The chemical problem at this site is to cover a largely nonpolar surface, rich in leucine and alanine, while accommodating the lysines, asparagines and exposed backbone groups scattered across it. The target is a DUF2780 domain-containing protein from Bacteroidota, possibly just one domain of it, and the binder is an 86-residue minibinder with three helices. The structures and binding effects described here may be plausible, but all are computed and none is measured.

Target sequence: MKKIILACLLIVGASTASNAQLGDLTKQASSLAGAAGFDVNKLTSGIMGKLTPGLALTALQQPKVTEAVSGFLGKKANILGLLKSDPAKYASQFGSLFNGLKGNLGGILGKDQMTKFLGMKPATNNPTNVLSNLFY

Starting binder: SKKEAKKAIIEYLKLYALQQFVSFAMDEAEEEYGEDFQFGDDDDDLFEKYFKRYLKKNGLDPNMTYDDYVKQVDANAKKLEKILNQ

Predicted complex (target, then binder):
Amino acid sequence: MKKIILACLLIVGASTASNAQLGDLTKQASSLAGAAGFDVNKLTSGIMGKLTPGLALTALQQPKVTEAVSGFLGKKANILGLLKSDPAKYASQFGSLFNGLKGNLGGILGKDQMTKFLGMKPATNNPTNVLSNLFY
Amino acid sequence: SKKEAKKAIIEYLKLYALQQFVSFAMDEAEEEYGEDFQFGDDDDDLFEKYFKRYLKKNGLDPNMTYDDYVKQVDANAKKLEKILNQ
């Protein structure tokens, strides 16, 4: 089990940990400092590092996809507070934002690129996979 | 500062933990109702069904409310932050 997933289980109260596990968690949590605060610019750069080669984006597509990803993440940042207060509303608004992202990318990507993009969804919401920020 | 950075990491982990339930609920709904399903503002009963399922899957008290769950998340995050600051 990855240490970040263990930390989430500890926070939700589903697990206990030894002092050794907590020490290792400190190192793993520090490696995520760049993702702390949901930094739209850093997340966009990391995501584009995966999408550019994974979709074989052309030089003309790259700035357009960057703008679409950044715009989506900026809007997602505004609804993160709903996770505490109204998780059903978060799910509804996230779905609308993701449909908007798919619409924007559909105007930029070819058919095969769009199919590849949708296939890049991580199997689980995994904080060590930066693409989780697009799909969850 | 190191203290501020640790606090930001803890806040990120709290959000990620809360996203675990919402991600579970969205995946369950997609499985049951198809990939075109979207939660509406009036789907609180469906979310409550998925929350009870989530609690069971994670070995948590099945009678816990979502507010209780958020309070537990906050309390456990404070305990972890205290440990990391020592």
């Amino acid at each position: 089990m990855k240490k970040i997933i263990l930390a989430c289980l500890l926070i939700v109260g589903a697990s206990t940990a030894s002092n050794a596990q907590l020490g290792d968690l400190t190192k793993q949590a520090s490696s995520l400092a760049g993702a702390a605060g949901f930094d739209v610019n850093k997340l966009t750069s990391g995501i584009m590092g995966k999408l550019t080669p994974g979709l074989a984006l052309t030089a003309l597509q790259q700035p357009k996809v960057t703008e679409a990803v950044s715009g989506f993440l900026g809007k997602k940042a505004n609804i993160l507070g709903l996770l505490k207060s109204d998780p059903a509303k978060y799910a509804s608004q996230f779905g609308s934002l993701f449909n908007g992202l798919k619409g924007n990318l559909g105007g930029i990507l070819g058919k095969d690129q769009m199919t590849k993009f949708l296939g890049m969804k991580p199997a689980t919401n995994n904080p060590t996979n930066v693409l989780s920020n697009l799909f969850y | 500062s190191k203290k501020e950075a640790k606090k930001a990491i803890i806040e990120y982990l709290k959000l990620y933990a809360l996203q675990q339930f919402v991600s579970f609920a969205m995946d369950e709904a997609e499985e049951e109702y198809g990939e075109d399903f979207q939660f509406g503002d009036d789907d609180d009963d469906l979310f409550e069904k998925y929350f009870k399922r989530y609690l069971k899957k994670n070995g948590l008290d099945p009678n816990m409310t979502y507010d209780d769950y958020v309070k537990q998340v906050d309390a456990n995050a404070k305990k972890l932050e205290k440990i990391l600051n020592q």

All mutations are in the binder, and each design is built on and compared with the best design so far.

The first design changes alanine 5 to isoleucine and tyrosine 69 to phenylalanine, and the predicted interaction with the target is preserved. Position 5 makes no lasting contact either way. In helix 3, Phe69 rests against the target's Val12 as the tyrosine does, so the hydroxyl appears dispensable. Neither mutation is kept.

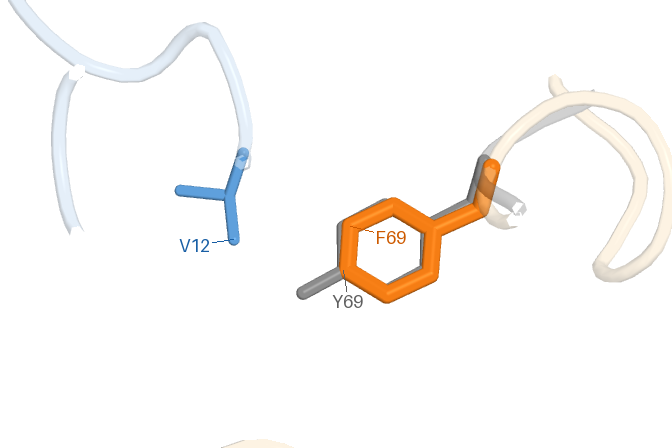
Tyrosine 69 to phenylalanine beside the target's Val12, with the old side chain gray, the new one orange and target residues blue. In every panel, a dashed line is a polar contact in that particular model; the text goes by what most predictions agree on, which may be fewer bonds.

With phenylalanine 47 to tyrosine and tyrosine 66 to phenylalanine, the binder is predicted to bind worse than the best design so far. Tyr47 in helix 2 still meets the target's Pro87 and Ala88 but loses Ala91, while Phe66 cannot hydrogen bond to the backbone of the target's Leu83. A hydroxyl may be unwelcome on that nonpolar patch, but the two effects cannot be separated. Both mutations are dropped.

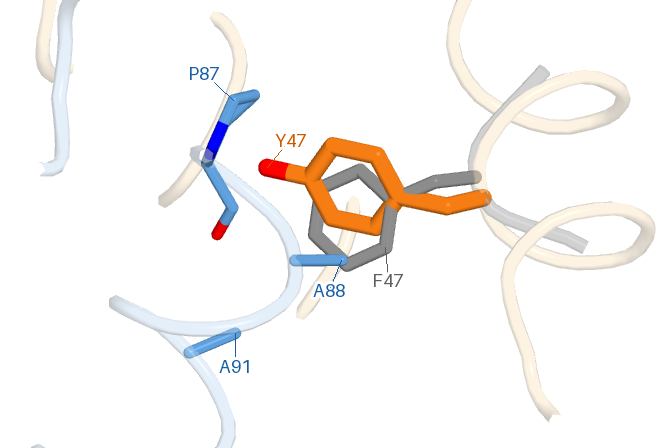
Phenylalanine 47 to tyrosine, with the target's Pro87, Ala88 and Ala91.

Incorporating leucine 13 to methionine and leucine 15 to phenylalanine is not expected to alter affinity. In helix 1, position 13 trades the target's Ala7 for Cys8 and Ile11, and Phe15 settles against the target's Leu80 and Leu83, which the leucine only grazes. The extra nonpolar contact brings no evident gain, so the starting design stays.

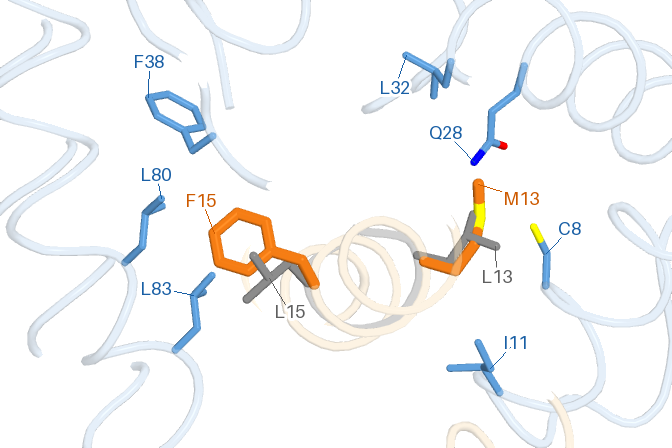
Leucine 13 to methionine and leucine 15 to phenylalanine, with target residues including Cys8, Ile11, Leu80 and Leu83.

Next come alanine 8 to methionine and tyrosine 54 to tryptophan. All told, this variant binds more strongly in the model. Direct contacts don't explain it: the old residues only brush the target's Ala36 and Val12, and neither replacement touches the target steadily. Elsewhere, the binder's Asp27 gains a hydrogen bond to the target's Tyr136, so the larger side chains may act indirectly. Both are carried forward.

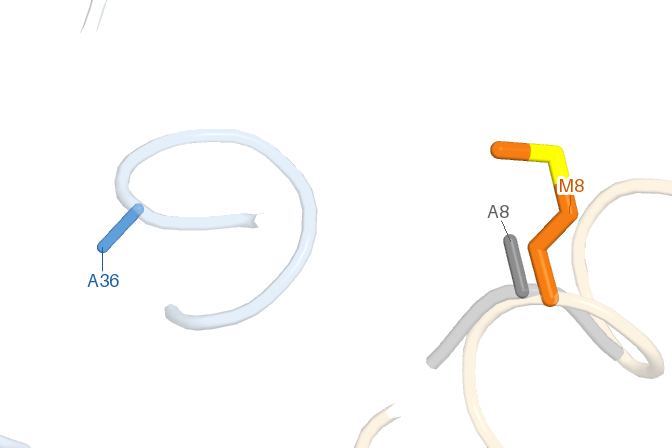
Alanine 8 to methionine, with the target's Ala36.

Relative to this new best, phenylalanine 39 to proline with tyrosine 69 to leucine probably binds the same. In the loop, Pro39 retains contact with the target's Ala91 and Ser92, including the hydrogen bond from its own backbone to Ser92. Leu69 leaves the target's Val12 and only skims Ile11. The binder shifts position without a net benefit, and the pair is set aside.

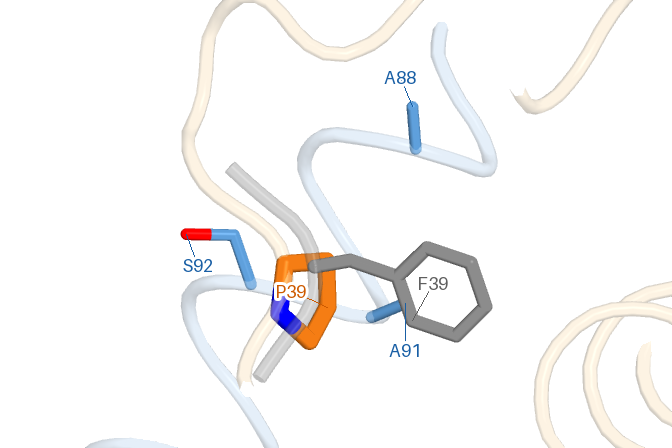
Phenylalanine 39 to proline, with the target's Ala88, Ala91 and Ser92.

Under methionine 26 to asparagine and glutamate 30 to alanine, predicted affinity goes down. Met26 in helix 1 lies against the target's Ala91, Phe94 and Tyr136, whereas the shorter, polar asparagine hardly reaches Ala91. Ala30 gives up a salt bridge to the target's Lys121, and the binder's Asp27 loses its bonds to Lys121 and Tyr136. Uncovering the aromatic patch is a plausible cause, though it isn't isolated. Neither mutation stays.

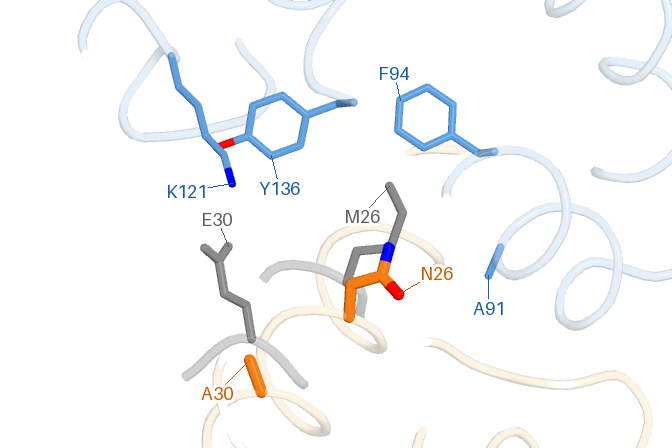
Methionine 26 to asparagine and glutamate 30 to alanine, with the target's Ala91, Phe94, Lys121 and Tyr136.

In the variant with glutamine 38 to lysine and glutamine 72 to leucine, the modelled interaction is weakened. Gln38 in the loop touches the target's Gly95 and hydrogen bonds to Asn99, which lysine merely brushes. In helix 3, leucine cannot replace Gln72's hydrogen bond to the backbone of the target's Val12. Either loss could matter, and both glutamines remain.

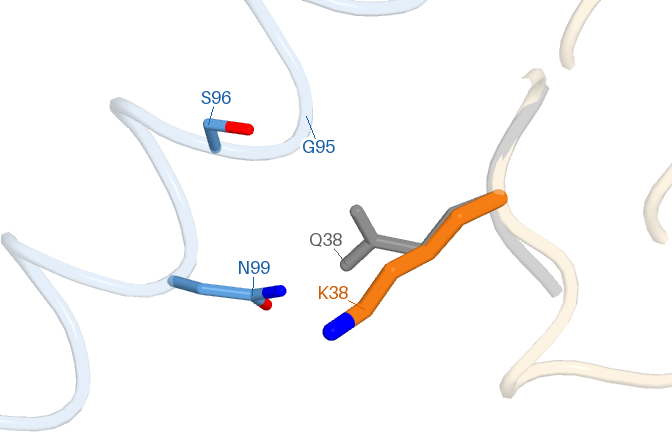
Glutamine 38 to lysine, with the target's Gly95, Ser96 and Asn99.

Changing glutamine 19 to asparagine and aspartate 27 to asparagine, both in helix 1, is predicted to beat the best design so far. Asn19 loses a hydrogen bond to the target's Tyr90 but holds on to Leu83 and the Tyr136 backbone. Asn27 keeps its bond to the target's Tyr136 and swaps the Lys121 salt bridge for a hydrogen bond to the Ala123 backbone. An amide can donate to a backbone carbonyl, as a carboxylate cannot, which may help. The binder's Tyr16 also gains a bond to the target's Asn133. Both mutations are carried forward.

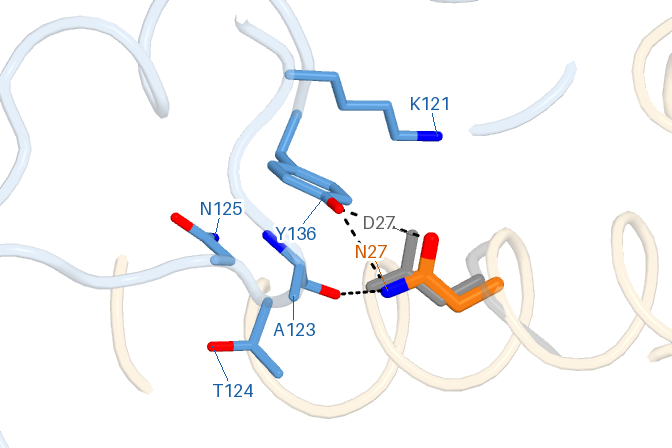
Aspartate 27 to asparagine, with the target's Lys121, Ala123, Thr124, Asn125 and Tyr136.

Introducing alanine 5 to glutamate and glycine 40 to serine should leave predicted affinity unchanged. Position 5 again stays clear of the target, and Ser40 only grazes the target's Ala88 and Ser92, much as glycine grazes Ser92. These peripheral mutations are not adopted.

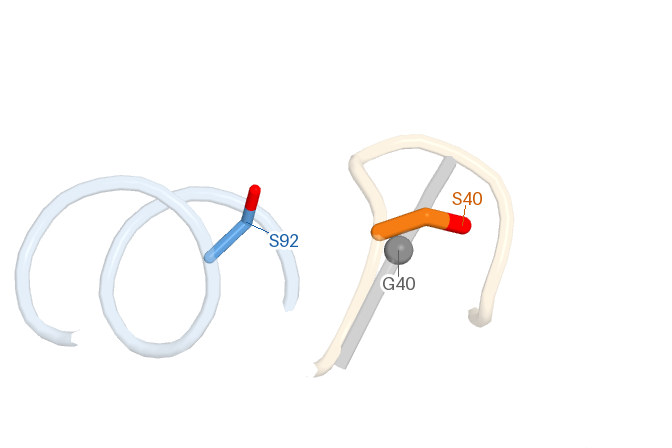
Glycine 40 to serine, with the target's Ser92.

Taken together, asparagine 19 to glutamine and aspartate 41 to glutamate bind the target more weakly in the model. Gln19 recovers its hydrogen bond to the target's Tyr90, but the binder's Tyr16 loses the target's Asn133 and the binder's Ala17 loses the target's Ile11. Loop position 41 has no stable contact in either form, so I suspect glutamine fits less well at 19, without being able to exclude Glu41. Both are dropped.

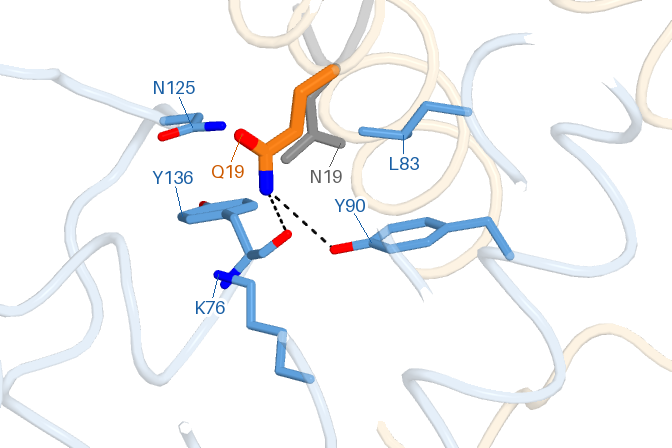
Asparagine 19 to glutamine, with target residues including Leu83, Tyr90 and Tyr136.

Compared with the best design so far, tyrosine 16 to phenylalanine plus serine 23 to alanine probably binds the same. Position 16 exchanges hydrogen bonds to the target's Ala36 backbone and Asn133 for contact with Cys8, Asn125 and Pro127. Ala23 loses a bond to the target's Asn125 but still touches it and Tyr136. Nonpolar contact may compensate for the missing hydroxyls. The pair is not kept.

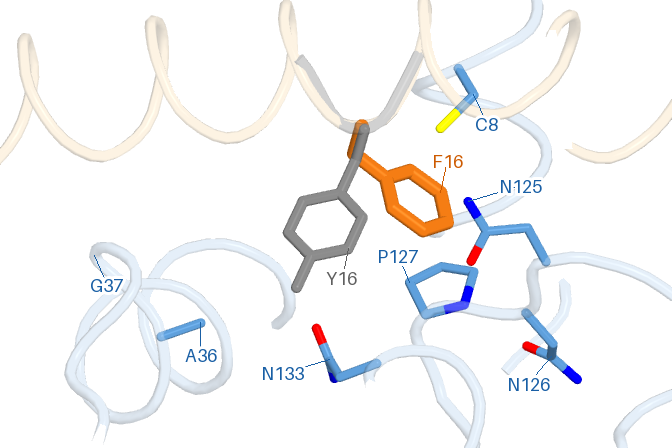
Tyrosine 16 to phenylalanine, with target residues including Cys8, Ala36, Asn125, Pro127 and Asn133.

With glutamate 30 to arginine and asparagine 76 to serine, computed affinity holds steady. Arg30 replaces the salt bridge with a like charge near the target's Lys121. Ser76 keeps a hydrogen bond to the target's Ile11 backbone but loses the one to Leu10. Neither is adopted, but tolerance of the reversed charge points to Met26 as the likelier cause of the earlier loss at positions 26 and 30.

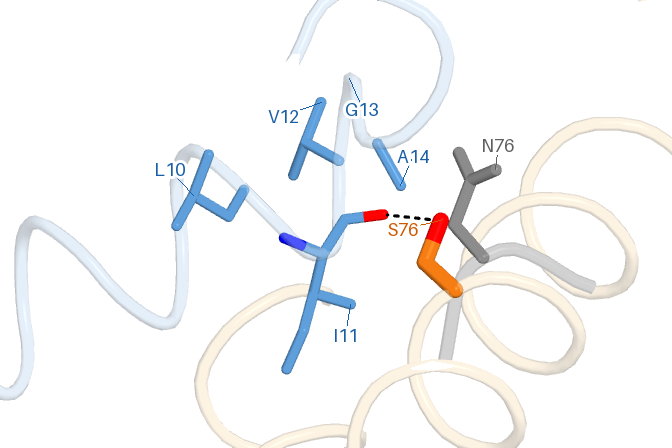
Asparagine 76 to serine, with the target's Leu10 through Ala14.

In the design with valine 73 to threonine and asparagine 76 to valine, the predicted interaction is maintained. Both helix 3 positions still touch the target's Ile11, although Thr73 loses Val12 and Val76 forms neither of asparagine's bonds to the target backbone. Those bonds look expendable, but nothing is carried forward.

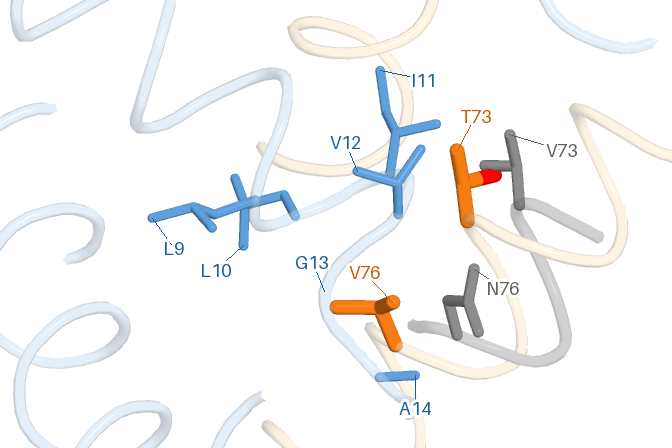
Valine 73 to threonine and asparagine 76 to valine, with the target's Leu9 through Ala14.

Glutamine 38 to tyrosine with tyrosine 66 to asparagine is predicted to bind no differently. Tyr38 extends from the target's Gly95 across Ser96 and Asn99. Asn66 stays against the target's Pro87 but loses the Leu83 backbone bond. Either the effects cancel or that bond matters little, which would implicate Tyr47 in the second design's decline. The best design so far stands.

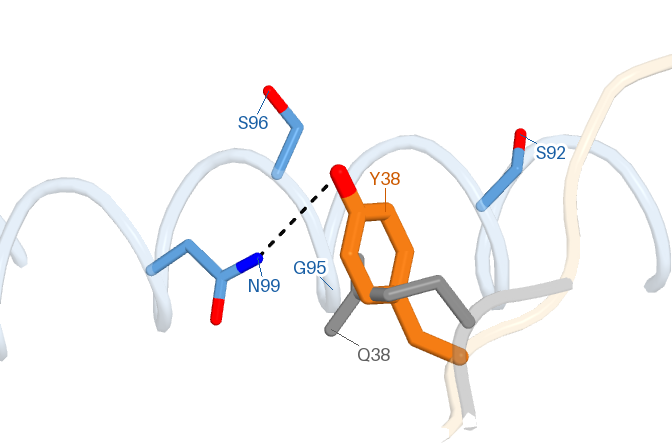
Glutamine 38 to tyrosine, with the target's Ser92, Gly95, Ser96 and Asn99.

Incorporating aspartate 44 to asparagine and leucine 80 to methionine is not expected to change affinity. Asn44 in helix 2 removes a negative charge near the target's Asp86 but remains marginal. Met80 reaches beyond the target's Ile11 to Leu22 and Thr26. The broader contact doesn't pay off, and neither mutation is retained.

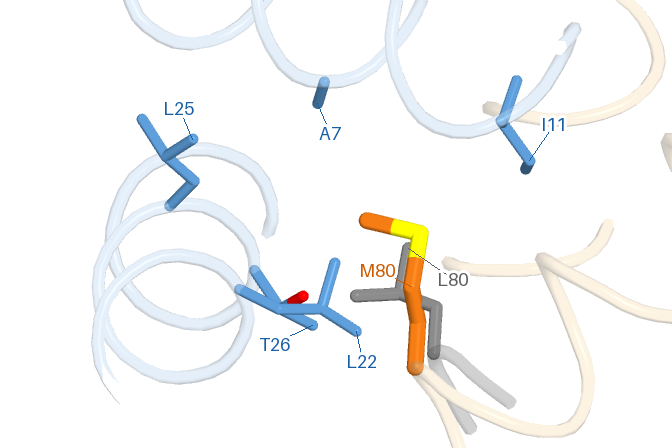
Leucine 80 to methionine, with target residues including Ile11, Leu22 and Thr26.

Overall, tyrosine 12 to threonine with asparagine 19 to leucine binds no differently in the model. Thr12 largely withdraws from the target's Gly37 and Phe38. Leu19 loses the bond to the target's Tyr136 backbone but nestles against Leu83, Tyr90 and Tyr136. Leucine is close to asparagine in length, so size may count for more than polarity here. The pair is left out.

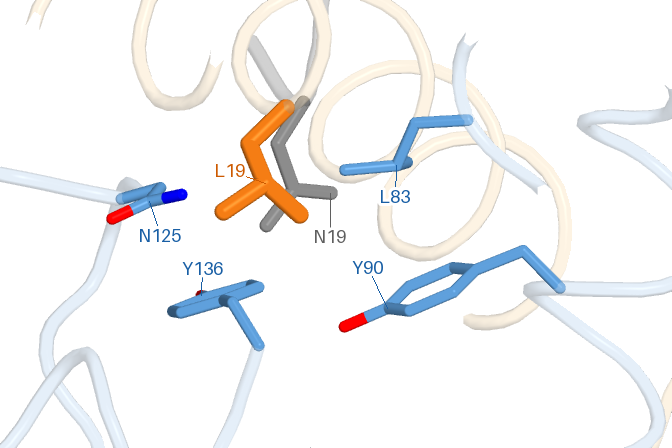
Asparagine 19 to leucine, with the target's Leu83, Tyr90, Asn125 and Tyr136.

Against the best design so far, phenylalanine 39 to proline with phenylalanine 47 to methionine probably binds equally well. Pro39 again preserves its backbone bond to the target's Ser92, and Met47 covers the target's Pro87 and Ala88 as phenylalanine does. Neither ring seems essential, and neither mutation is kept.

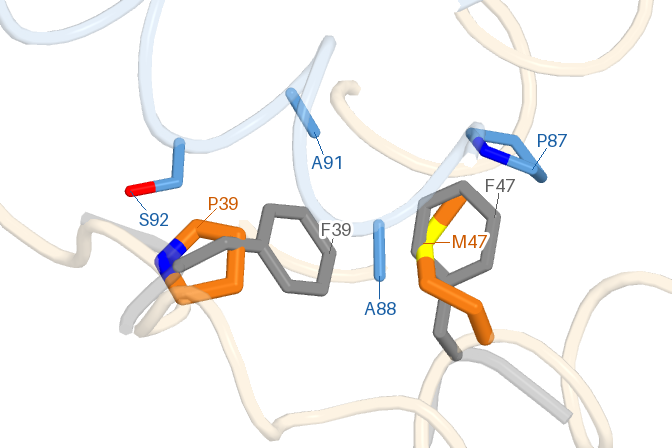
Phenylalanine 39 to proline and phenylalanine 47 to methionine, with the target's Pro87, Ala88, Ala91 and Ser92.

Under glutamate 30 to aspartate and phenylalanine 47 to valine, predicted affinity stays level. Asp30 still pairs with the target's Lys121, and even the small Val47 reaches the target's Pro87 and Ala88. These mutations are also set aside.

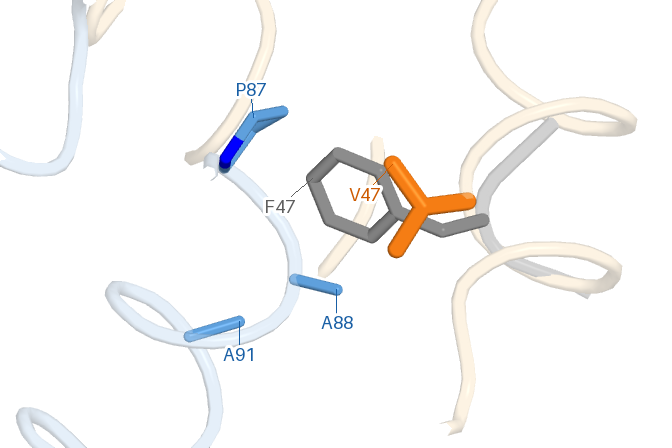
Phenylalanine 47 to valine, with the target's Pro87, Ala88 and Ala91.

The overall best design carries alanine 8 to methionine, glutamine 19 to asparagine, aspartate 27 to asparagine and tyrosine 54 to tryptophan. It is predicted to bind far better than the start, with a confidently modelled interface.

Final binder: SKKEAKKMIIEYLKLYALNQFVSFAMNEAEEEYGEDFQFGDDDDDLFEKYFKRWLKKNGLDPNMTYDDYVKQVDANAKKLEKILNQ

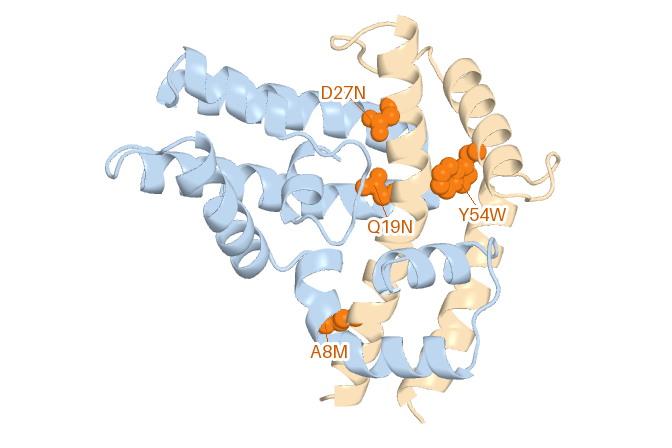
The final complex, with the target pale blue, the binder pale orange and side chains that differ from the start as orange spheres.

The predictions favor an interface carried by helix 1, with nonpolar Leu15, Leu18, Val22 and Met26 spanning the target's Leu80, Leu83, Pro87, Tyr90, Ala91 and Phe94. They favor a compact side chain at binder position 19, asparagine or perhaps leucine, and a neutral amide at 27 facing the target's Ala123 backbone and Tyr136. Binder position 47 accepts nonpolar residues of varied size, and the Met8 and Trp54 pair seems to help indirectly. Helix 3 covers the target's Ile11 and Val12 and tolerates several substitutions, though Gln72 is worth keeping.

The mutations to avoid, each seen only in pairs, are a short polar residue at 26, tyrosine at 47 with phenylalanine at 66, lysine at 38 with leucine at 72, and a return to glutamine at 19. Simply adding nonpolar contact brings little predicted gain, and the salt bridges to the target's Lys121 appear optional.